# Shaping a minibinder against a bacterial DUF503 protein

A glutamate juts from a strand of the target, a bacterial DUF503 domain-containing protein, placing a negative charge in an otherwise hydrophobic stretch of leucine, isoleucine and phenylalanine. A 73-residue minibinder lies against this stretch.

Target sequence: MLVGTLRVELLITDAFSLKEKRFILKSIKDKLRHRYNCSIAEIDYQDKWQHSVLGVALVSNDRRFIDAVIQKVLRTILEDHRIEVIDQLIEIF

Starting binder sequence: GTYRLAWEDDGSTYALTLTEMAPDFFRADVVREDKDGNPRYEITYVWRRPGETLRDLALRVRDRIVRYVRKNQ

The predicted pose of the binder on its target:
């Protein structure tokens, strides 16, 4: 059994309240869960308006499948103009 | 092209491969064997900084990966 994870660090420069940030993040999280059948959550900076870390996880027995899904997740996040990705780390273990 | 770097840290062995995806934009693939002999894989994407050689970039990625692994043990 392989577990794949993605840690992505985001800036949300147009958010000026936690409510605004959470709205944007919920939109992104719902889209990703619907498209890719993955687990996703905010895992850091929950108390910051313009900063967040999202964690994504999936299980498989195929490393290439995990990599392919995580690449699609990253691409979807990068396409969202409300946020900027400032760091990312993928693990497969 | 590709660039490769190998090292050891705290009982683990590491092999990094940098692959250029676009000008100055790299995929870093790290394969490591942890202290228990289990394979682990880390992937990150990085931009090469102005004036940075491929070796400089590889060392910067190494330092980031080592810090991450030590923090999450």
């Amino acid at each position: 059994m392989l577990v794949g994870t993605l840690r992505v660090e985001l800036l949300i420069t147009d958010a000026f309240s936690l409510k605004e940030k959470r709205f944007i993040l919920k939109s992104i999280k719902d889209k990703l869960r619907h498209r890719y059948n993955c687990s996703i959550a905010e895992i850091d900076y929950q108390d910051k308006w313009q900063h967040s870390v999202l964690g994504v996880a999936l299980v498989s027995n195929d490393r290439r499948f995990i990599d392919a899904v995580i690449q699609k997740v990253l691409r979807t996040i990068l396409e969202d103009h409300r946020i900027e990705v400032i760091d990312q780390l993928i693990e497969i273990f | 092209g590709t660039y490769r770097l190998a090292w050891e840290d705290d009982g683990s062995t590491y092999a990094l491969t940098l692959t250029e995806m676009a000008p100055d934009f790299f995929r870093a693939d790290v394969v490591r064997e942890d202290k228990d002999g289990n394979p682990r894989y880390e992937i990150t994407y990085v931009w090469r900084r102005p004036g940075e050689t491929l070796r400089d970039l590889a060392l910067r990625v190494r330092d980031r990966i080592v810090r991450y692994v030590r923090k999450n043990q």

Every structure here is computed, and every statement about binding is inferred from those models, with nothing measured.

The binder's fourth strand pairs with the target strand running from Gln88 to Phe93, while its third strand and its helix supply further side chains. Each design below makes one change to the template, meaning the best design so far, which is initially the starting binder.

## 1. Y45S

Binder Tyr45, on the fourth strand, hydrogen-bonds to target Gln71 and rests against Gln71, Leu74 and Gln88, while its backbone bonds to Gln88. Can a small serine do the same job?

Prediction: The change is damaging, and the binder is no longer placed reliably on the target. Serine keeps a hydroxyl but probably lacks the reach and packing surface of the ring.

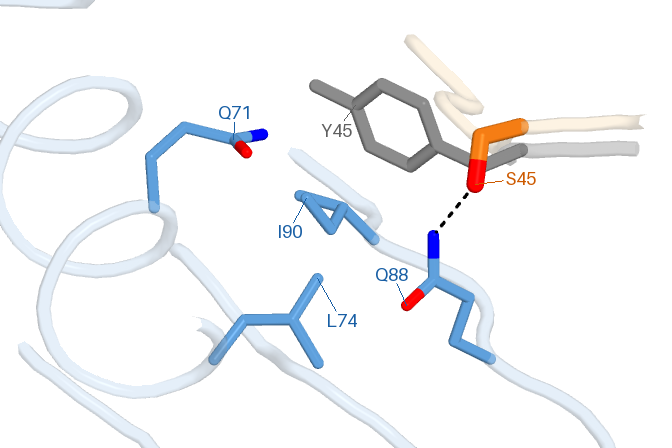
Y45S beside target Gln71, Leu74 and Gln88, with the old side chain gray, the new one orange and target residues blue. Each close-up shows one of several predicted models, with close polar atoms joined by dashes; some don't hold up in repeat predictions, and the text doesn't count them.

## 2. Y41W

On the same strand, binder Tyr41 hydrogen-bonds to target Arg63, lies against Arg63 and Ile92, and pairs with the Ile92 backbone. What happens with the larger tryptophan?

Prediction: In this template, Y41W is strongly damaging. No dependable complex emerges, so contacts cannot show whether the missing hydroxyl or the added bulk matters.

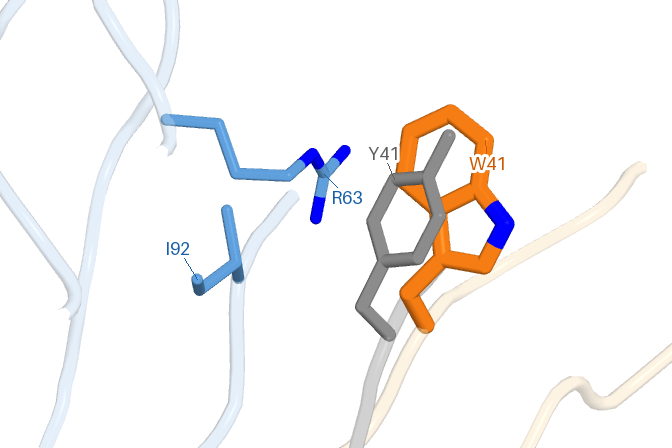
Y41W with target Arg63 and Ile92.

## 3. I43F

Binder Ile43, midway along the fourth strand, meets target Ile90 through both backbone hydrogen bonding and side-chain packing. Does phenylalanine suit this hydrophobic spot?

Prediction: Phenylalanine is expected to be severely damaging, leaving the binding mode unresolved. Compact, branched isoleucine favors strands, and a broad ring may crowd the target where the backbones need to meet.

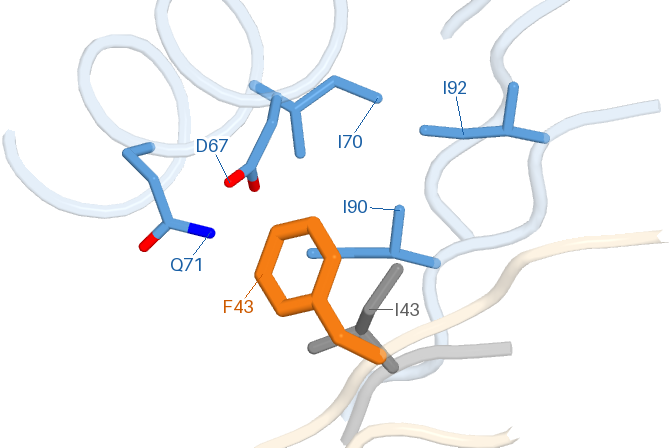
I43F laid onto the template's pose, near target Asp67, Ile70, Gln71 and Ile90.

## 4. E42P

Binder Glu42, also on the fourth strand, touches target Leu89 and Glu91, bringing like charges together. How does an uncharged proline fare?

Prediction: The effect is strongly damaging, with no convincing arrangement of the two chains. Proline lacks a backbone NH and restricts backbone shape, so it probably distorts the pairing strand, outweighing any relief from repulsion.

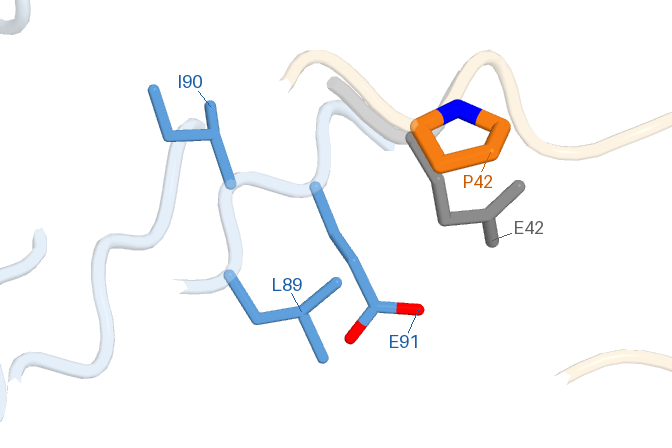
E42P opposite target Leu89, Ile90 and Glu91.

## 5. R32E

From the third strand, binder Arg32 forms a salt bridge with target Glu91. What follows if its charge is reversed?

Prediction: The reversal is predicted to be very damaging, and the binder's position becomes uncertain. A likely cause is repulsion, since the new glutamate joins a region already holding target Glu91 and binder Glu42.

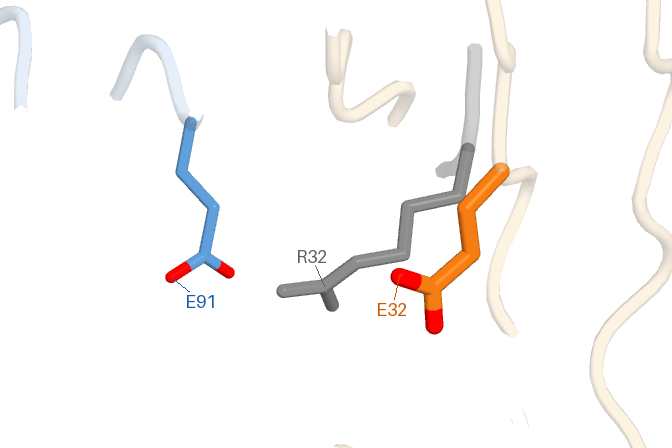
R32E with target Glu91.

## 6. R64K

Binder Arg64, on the helix, makes a salt bridge with target Asp87 but also sits near the positive target Arg7. Does it matter if lysine carries the charge instead?

Prediction: R64K is strongly advantageous, and this design becomes the template. Lys64 keeps the Asp87 bridge, adds a hydrogen bond to the target's Gln88 backbone and no longer lies close to Arg7. Elsewhere, binder Arg40 gains a salt bridge with target Glu91. Lysine's compact charged tip appears to fit here with less repulsion than arginine's broad one.

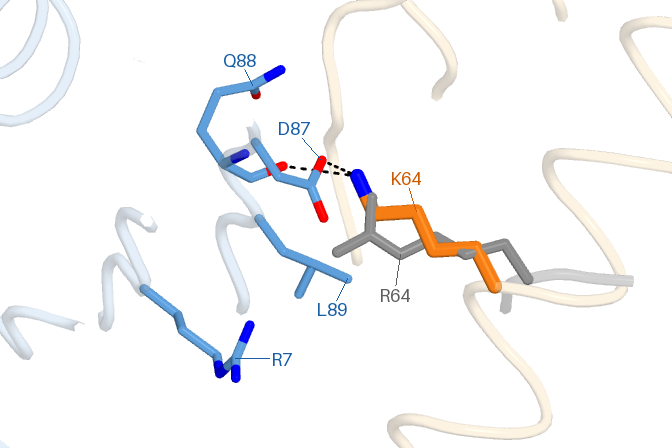
R64K among target Arg7, Asp87 and Gln88.

## 7. R40D

In the template, which now carries Lys64, binder Arg40 on the fourth strand bridges to target Glu91 and leans on Phe93. What does aspartate do here?

Prediction: Aspartate is heavily damaging, and the complex cannot be modelled with confidence. Its short acidic side chain probably repels Glu91 while offering Phe93 little surface.

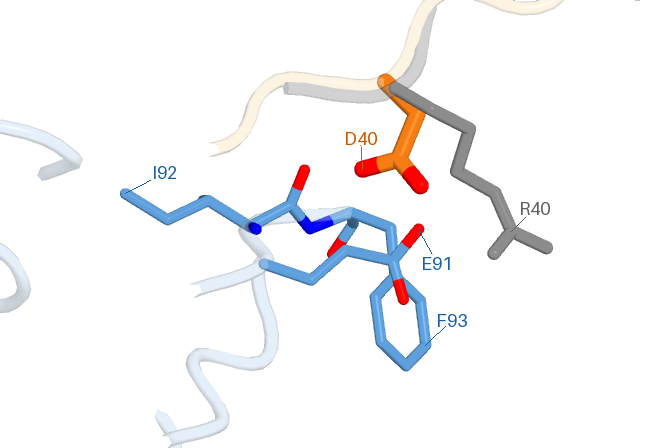
R40D laid onto the template's pose, beside target Glu91, Ile92 and Phe93.

## 8. R40H

Could histidine's aromatic ring stand in for binder Arg40 against target Glu91 and Phe93?

Prediction: R40H is predicted to be damaging. His40 only grazes target Ile92 and Phe93, and the salt bridge is gone. Being mostly neutral, histidine may avoid aspartate's repulsion, but it supplies neither arginine's length nor its steady charge.

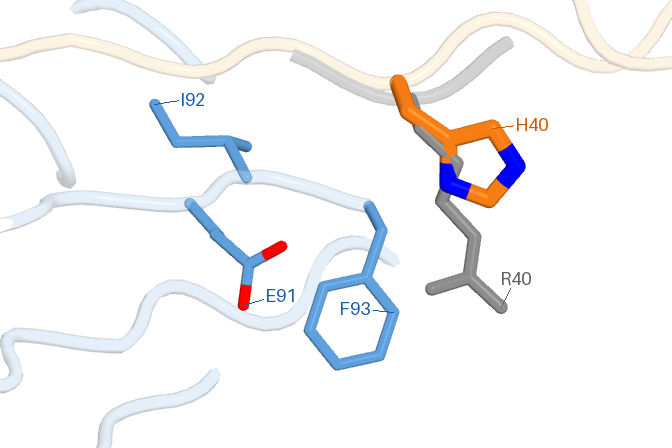
R40H near target Glu91, Ile92 and Phe93.

## 9. I43W

Binder Ile43 still pairs with the backbone of target Ile90 and nestles against that residue. Is there room for tryptophan?

Prediction: Tryptophan is severely damaging and yields no trustworthy placement. Together with I43F, this suggests that the space between the target's strand and helix suits a modest aliphatic group better than an aromatic ring.

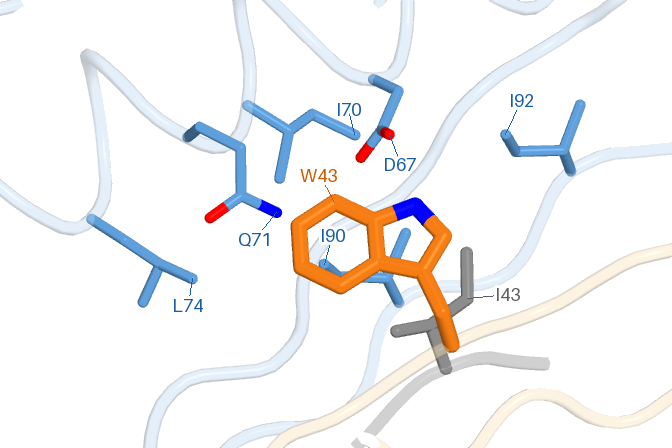
I43W laid onto the template's pose, among target Ile70, Gln71, Leu74 and Ile90.

## 10. R27M

Binder Arg27, on the third strand, forms a salt bridge with target Asp67 in the starting design but only brushes Asp67 and Gln71 in the template. Can neutral methionine replace it?

Prediction: The change is expected to be strongly damaging, and the binder finds no well-defined position. The template's light contacts do not explain so large an effect, though attraction to Asp67 may matter even without a close bridge.

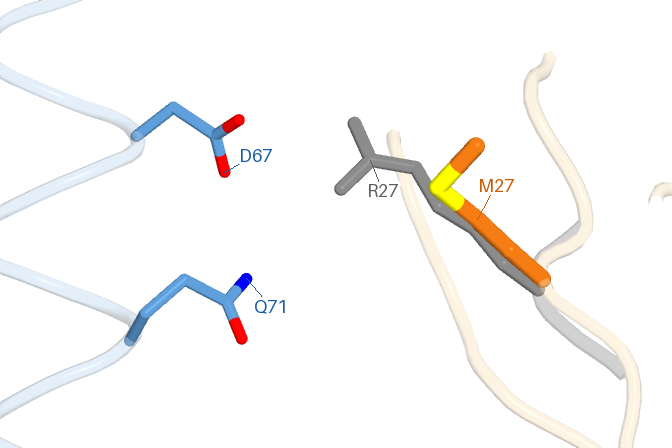
R27M laid onto the template's pose, with target Asp67 and Gln71.

## 11. Y68I

Binder Tyr68 reaches from the helix to cover target Leu89 and Glu91, hydrogen-bonding to the latter. How does the purely hydrophobic isoleucine compare?

Prediction: Y68I is very damaging. Ile68 retains the Leu89 contact but loses Glu91, and binder Arg40 also loses its bridge to that glutamate. Binder Glu42 and Thr44 gain packing against Leu89, without making up the difference. Tyrosine's long ring and hydroxyl may help hold Glu91 where Arg40 can reach it.

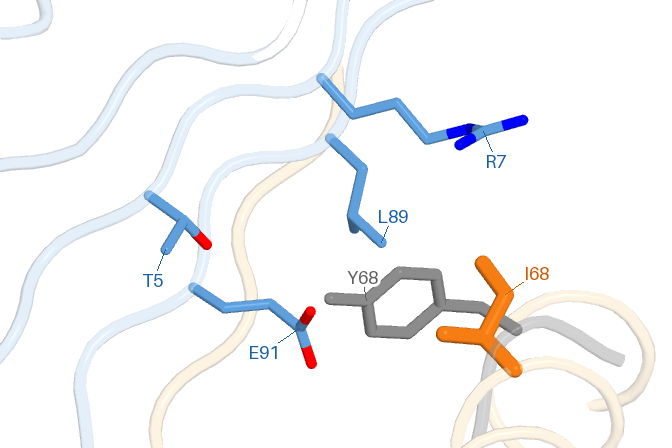
Y68I with target Arg7, Leu89 and Glu91.

## 12. Y45N

In the template, binder Tyr45 hydrogen-bonds to target Gln71 and meets Gln88 through both packing and a backbone hydrogen bond. Can asparagine's amide take over?

Prediction: Asparagine is predicted to be damaging. The backbone bond survives and binder Glu42 gains contact with target Leu89, but the Gln71 bond and Gln88 packing disappear. Like serine, asparagine seems too short.

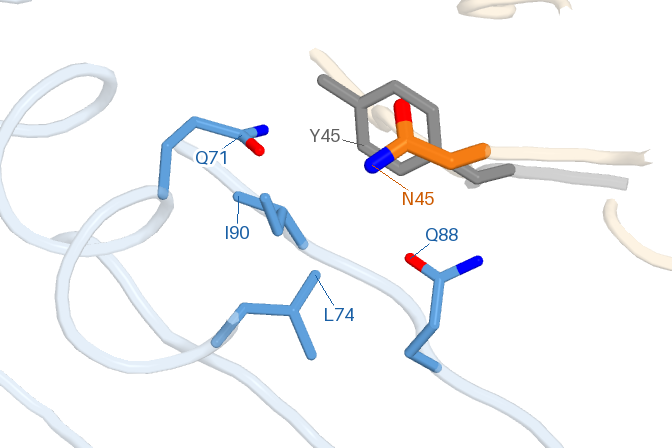
Y45N near target Gln71, Leu74 and Gln88.

## 13. Q73K

Binder Gln73, in the loop at the chain's end, makes no lasting contact with the target. Does a positive charge here make a difference?

Prediction: Q73K is tolerated, with essentially no effect, and is not carried forward. Lys73 also finds no stable partner, probably because this end of the chain stays in solvent.

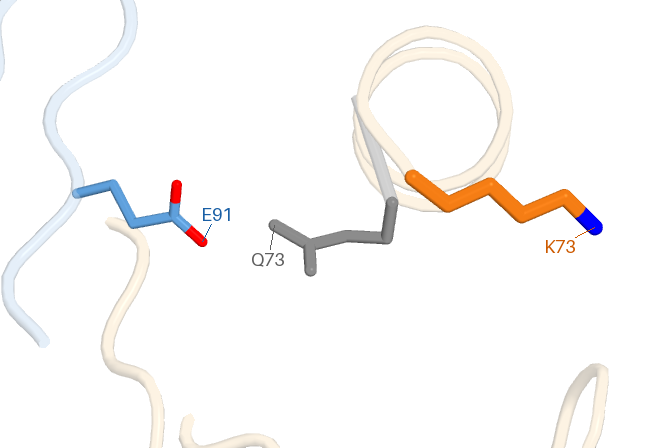
Q73K with target Glu91.

## 14. K64T

Binder Lys64 links the helix to target Asp87 by a salt bridge and to the Gln88 backbone by a hydrogen bond. What if it becomes threonine?

Prediction: The result is strongly damaging, with the docking left in doubt. Threonine cannot repel target Arg7, but it is uncharged and probably too short to reach either partner. Its weak preference for helices may add to the cost.

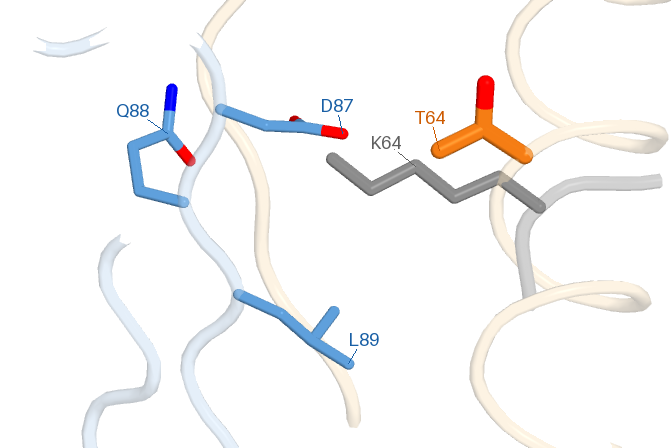
K64T beside target Asp87, Gln88 and Leu89.

## 15. Y45H

Binder Tyr45 presents a ring to target Gln88 and a hydrogen bond to Gln71. Can histidine, both aromatic and polar, fill these roles?

Prediction: Histidine is expected to be severely damaging. His45 keeps the packing and backbone bond with Gln88 and adds another hydrogen bond to it, but loses Gln71. The bridge from binder Arg40 to target Glu91 also disappears. Reaching Gln71 seems important, although the contacts do not fully explain why histidine fares worse than asparagine.

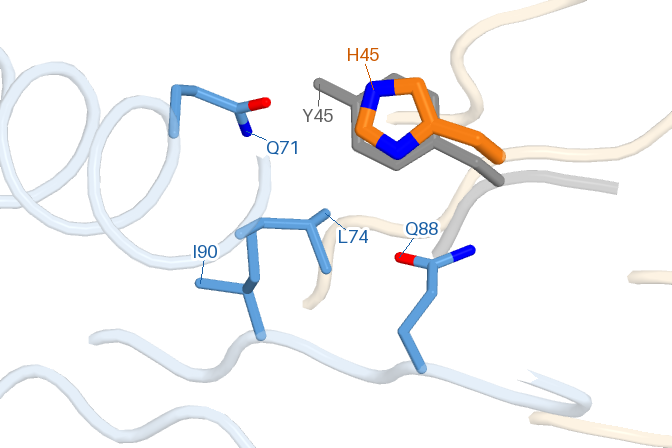
Y45H among target Gln71, Leu74 and Gln88.

## 16. Y41W

With Lys64 in place, binder Tyr41 lies against target Arg63 and Ile92 and pairs with the Ile92 backbone. How does tryptophan fare in this template?

Prediction: Here Y41W is advantageous, and Y41W/R64K becomes the template. Trp41 keeps the same contacts, perhaps covering them with more surface. The same change is strongly damaging in design 2, which differs only at position 64. One possible reason is that Tyr41 hydrogen-bonds to Arg63 in the starting design but has no such bond to lose here.

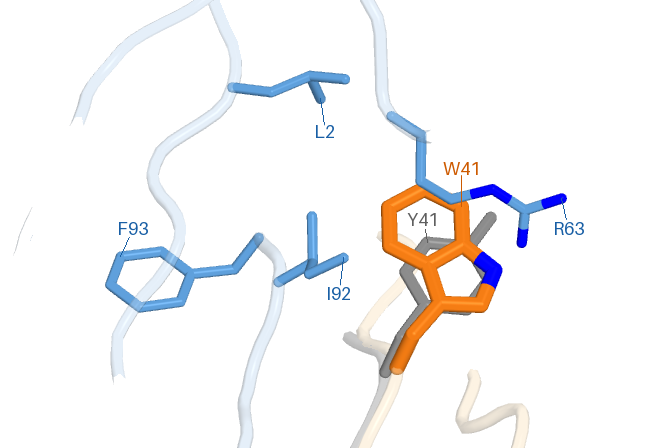
Y41W with target Leu2, Arg63, Ile92 and Phe93.

## 17. E42Y

Binder Glu42 still presses against target Glu91, acid beside acid. What does tyrosine do in its place?

Prediction: E42Y is predicted to be advantageous and joins the template. Tyr42 rests on Glu91, while binder Arg32 loses its salt bridge to that residue and binder Tyr68 no longer packs against it. Removing the repulsion probably outweighs those losses, and tyrosine, unlike proline, is well suited to a strand.

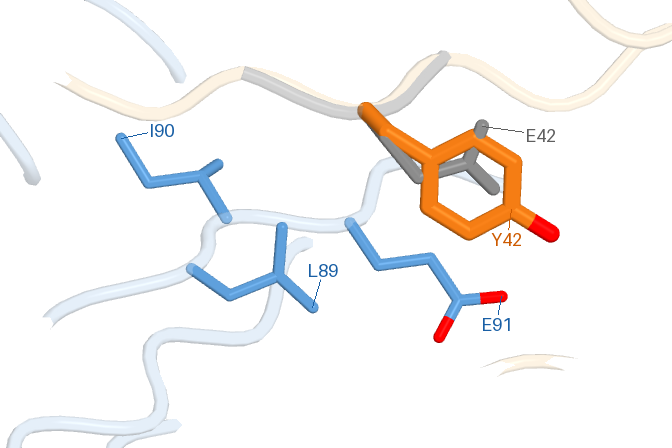
E42Y opposite target Leu89, Ile90 and Glu91.

## 18. K71L

Binder Lys71, near the end of the helix, sits close to the similarly charged target Arg7. What comes of swapping it for leucine?

Prediction: The change is tolerated but makes no real difference, so the template keeps Lys71. Leu71 makes no persistent target contact. The repulsion it removes may be weak, since a flexible, exposed lysine can turn away.

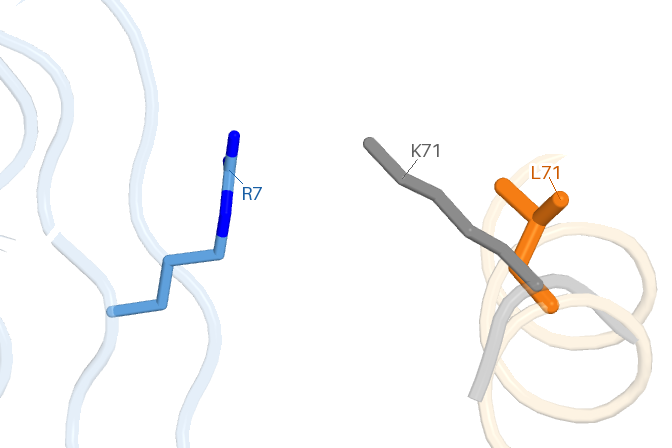
K71L with target Arg7.

## What this target wants from a binder

The best design overall is Y41W/E42Y/R64K. Together these changes are predicted to be strongly advantageous over the start, and the interface is modelled with confidence.

Final binder sequence: GTYRLAWEDDGSTYALTLTEMAPDFFRADVVREDKDGNPRWYITYVWRRPGETLRDLALRVRDKIVRYVRKNQ

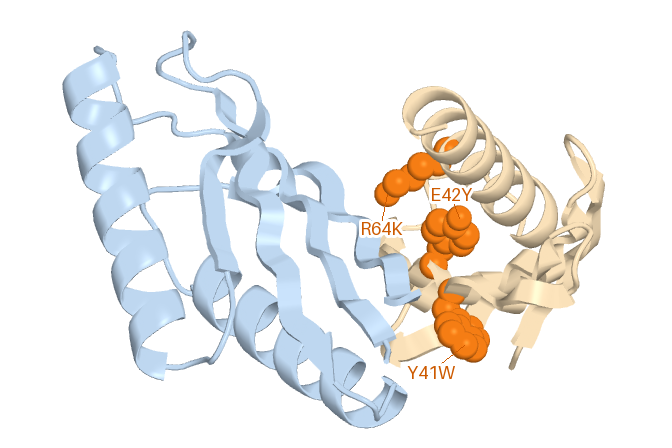
The whole final complex, with the target pale blue, the binder pale orange and the side chains that differ from the start as orange spheres.

The predictions favor a binder strand that pairs with the backbone of target Ile90 and Ile92, with binder Thr44 hydrogen-bonding to target Gln88. Along that strand, position 43 does best with compact isoleucine and position 45 with a tyrosine long enough to reach target Gln71. Position 41 carries an aromatic ring against target Arg63 and Ile92, with tryptophan favored only alongside Lys64.

Around target Glu91, the models prefer arginine at binder position 40, a neutral, strand-friendly tyrosine at 42 and a hydrogen-bonding tyrosine at 68. They also favor positive charges facing the target's aspartates, with Arg27 toward Asp67 and Lys64 toward Asp87.

The predictions argue against acids at binder positions 32 and 40, proline at 42, aromatic bulk at 43, shorter side chains at 45 or 68, and loss of charge at 27 or 64. The changes at the peripheral positions 71 and 73 are expected to matter little.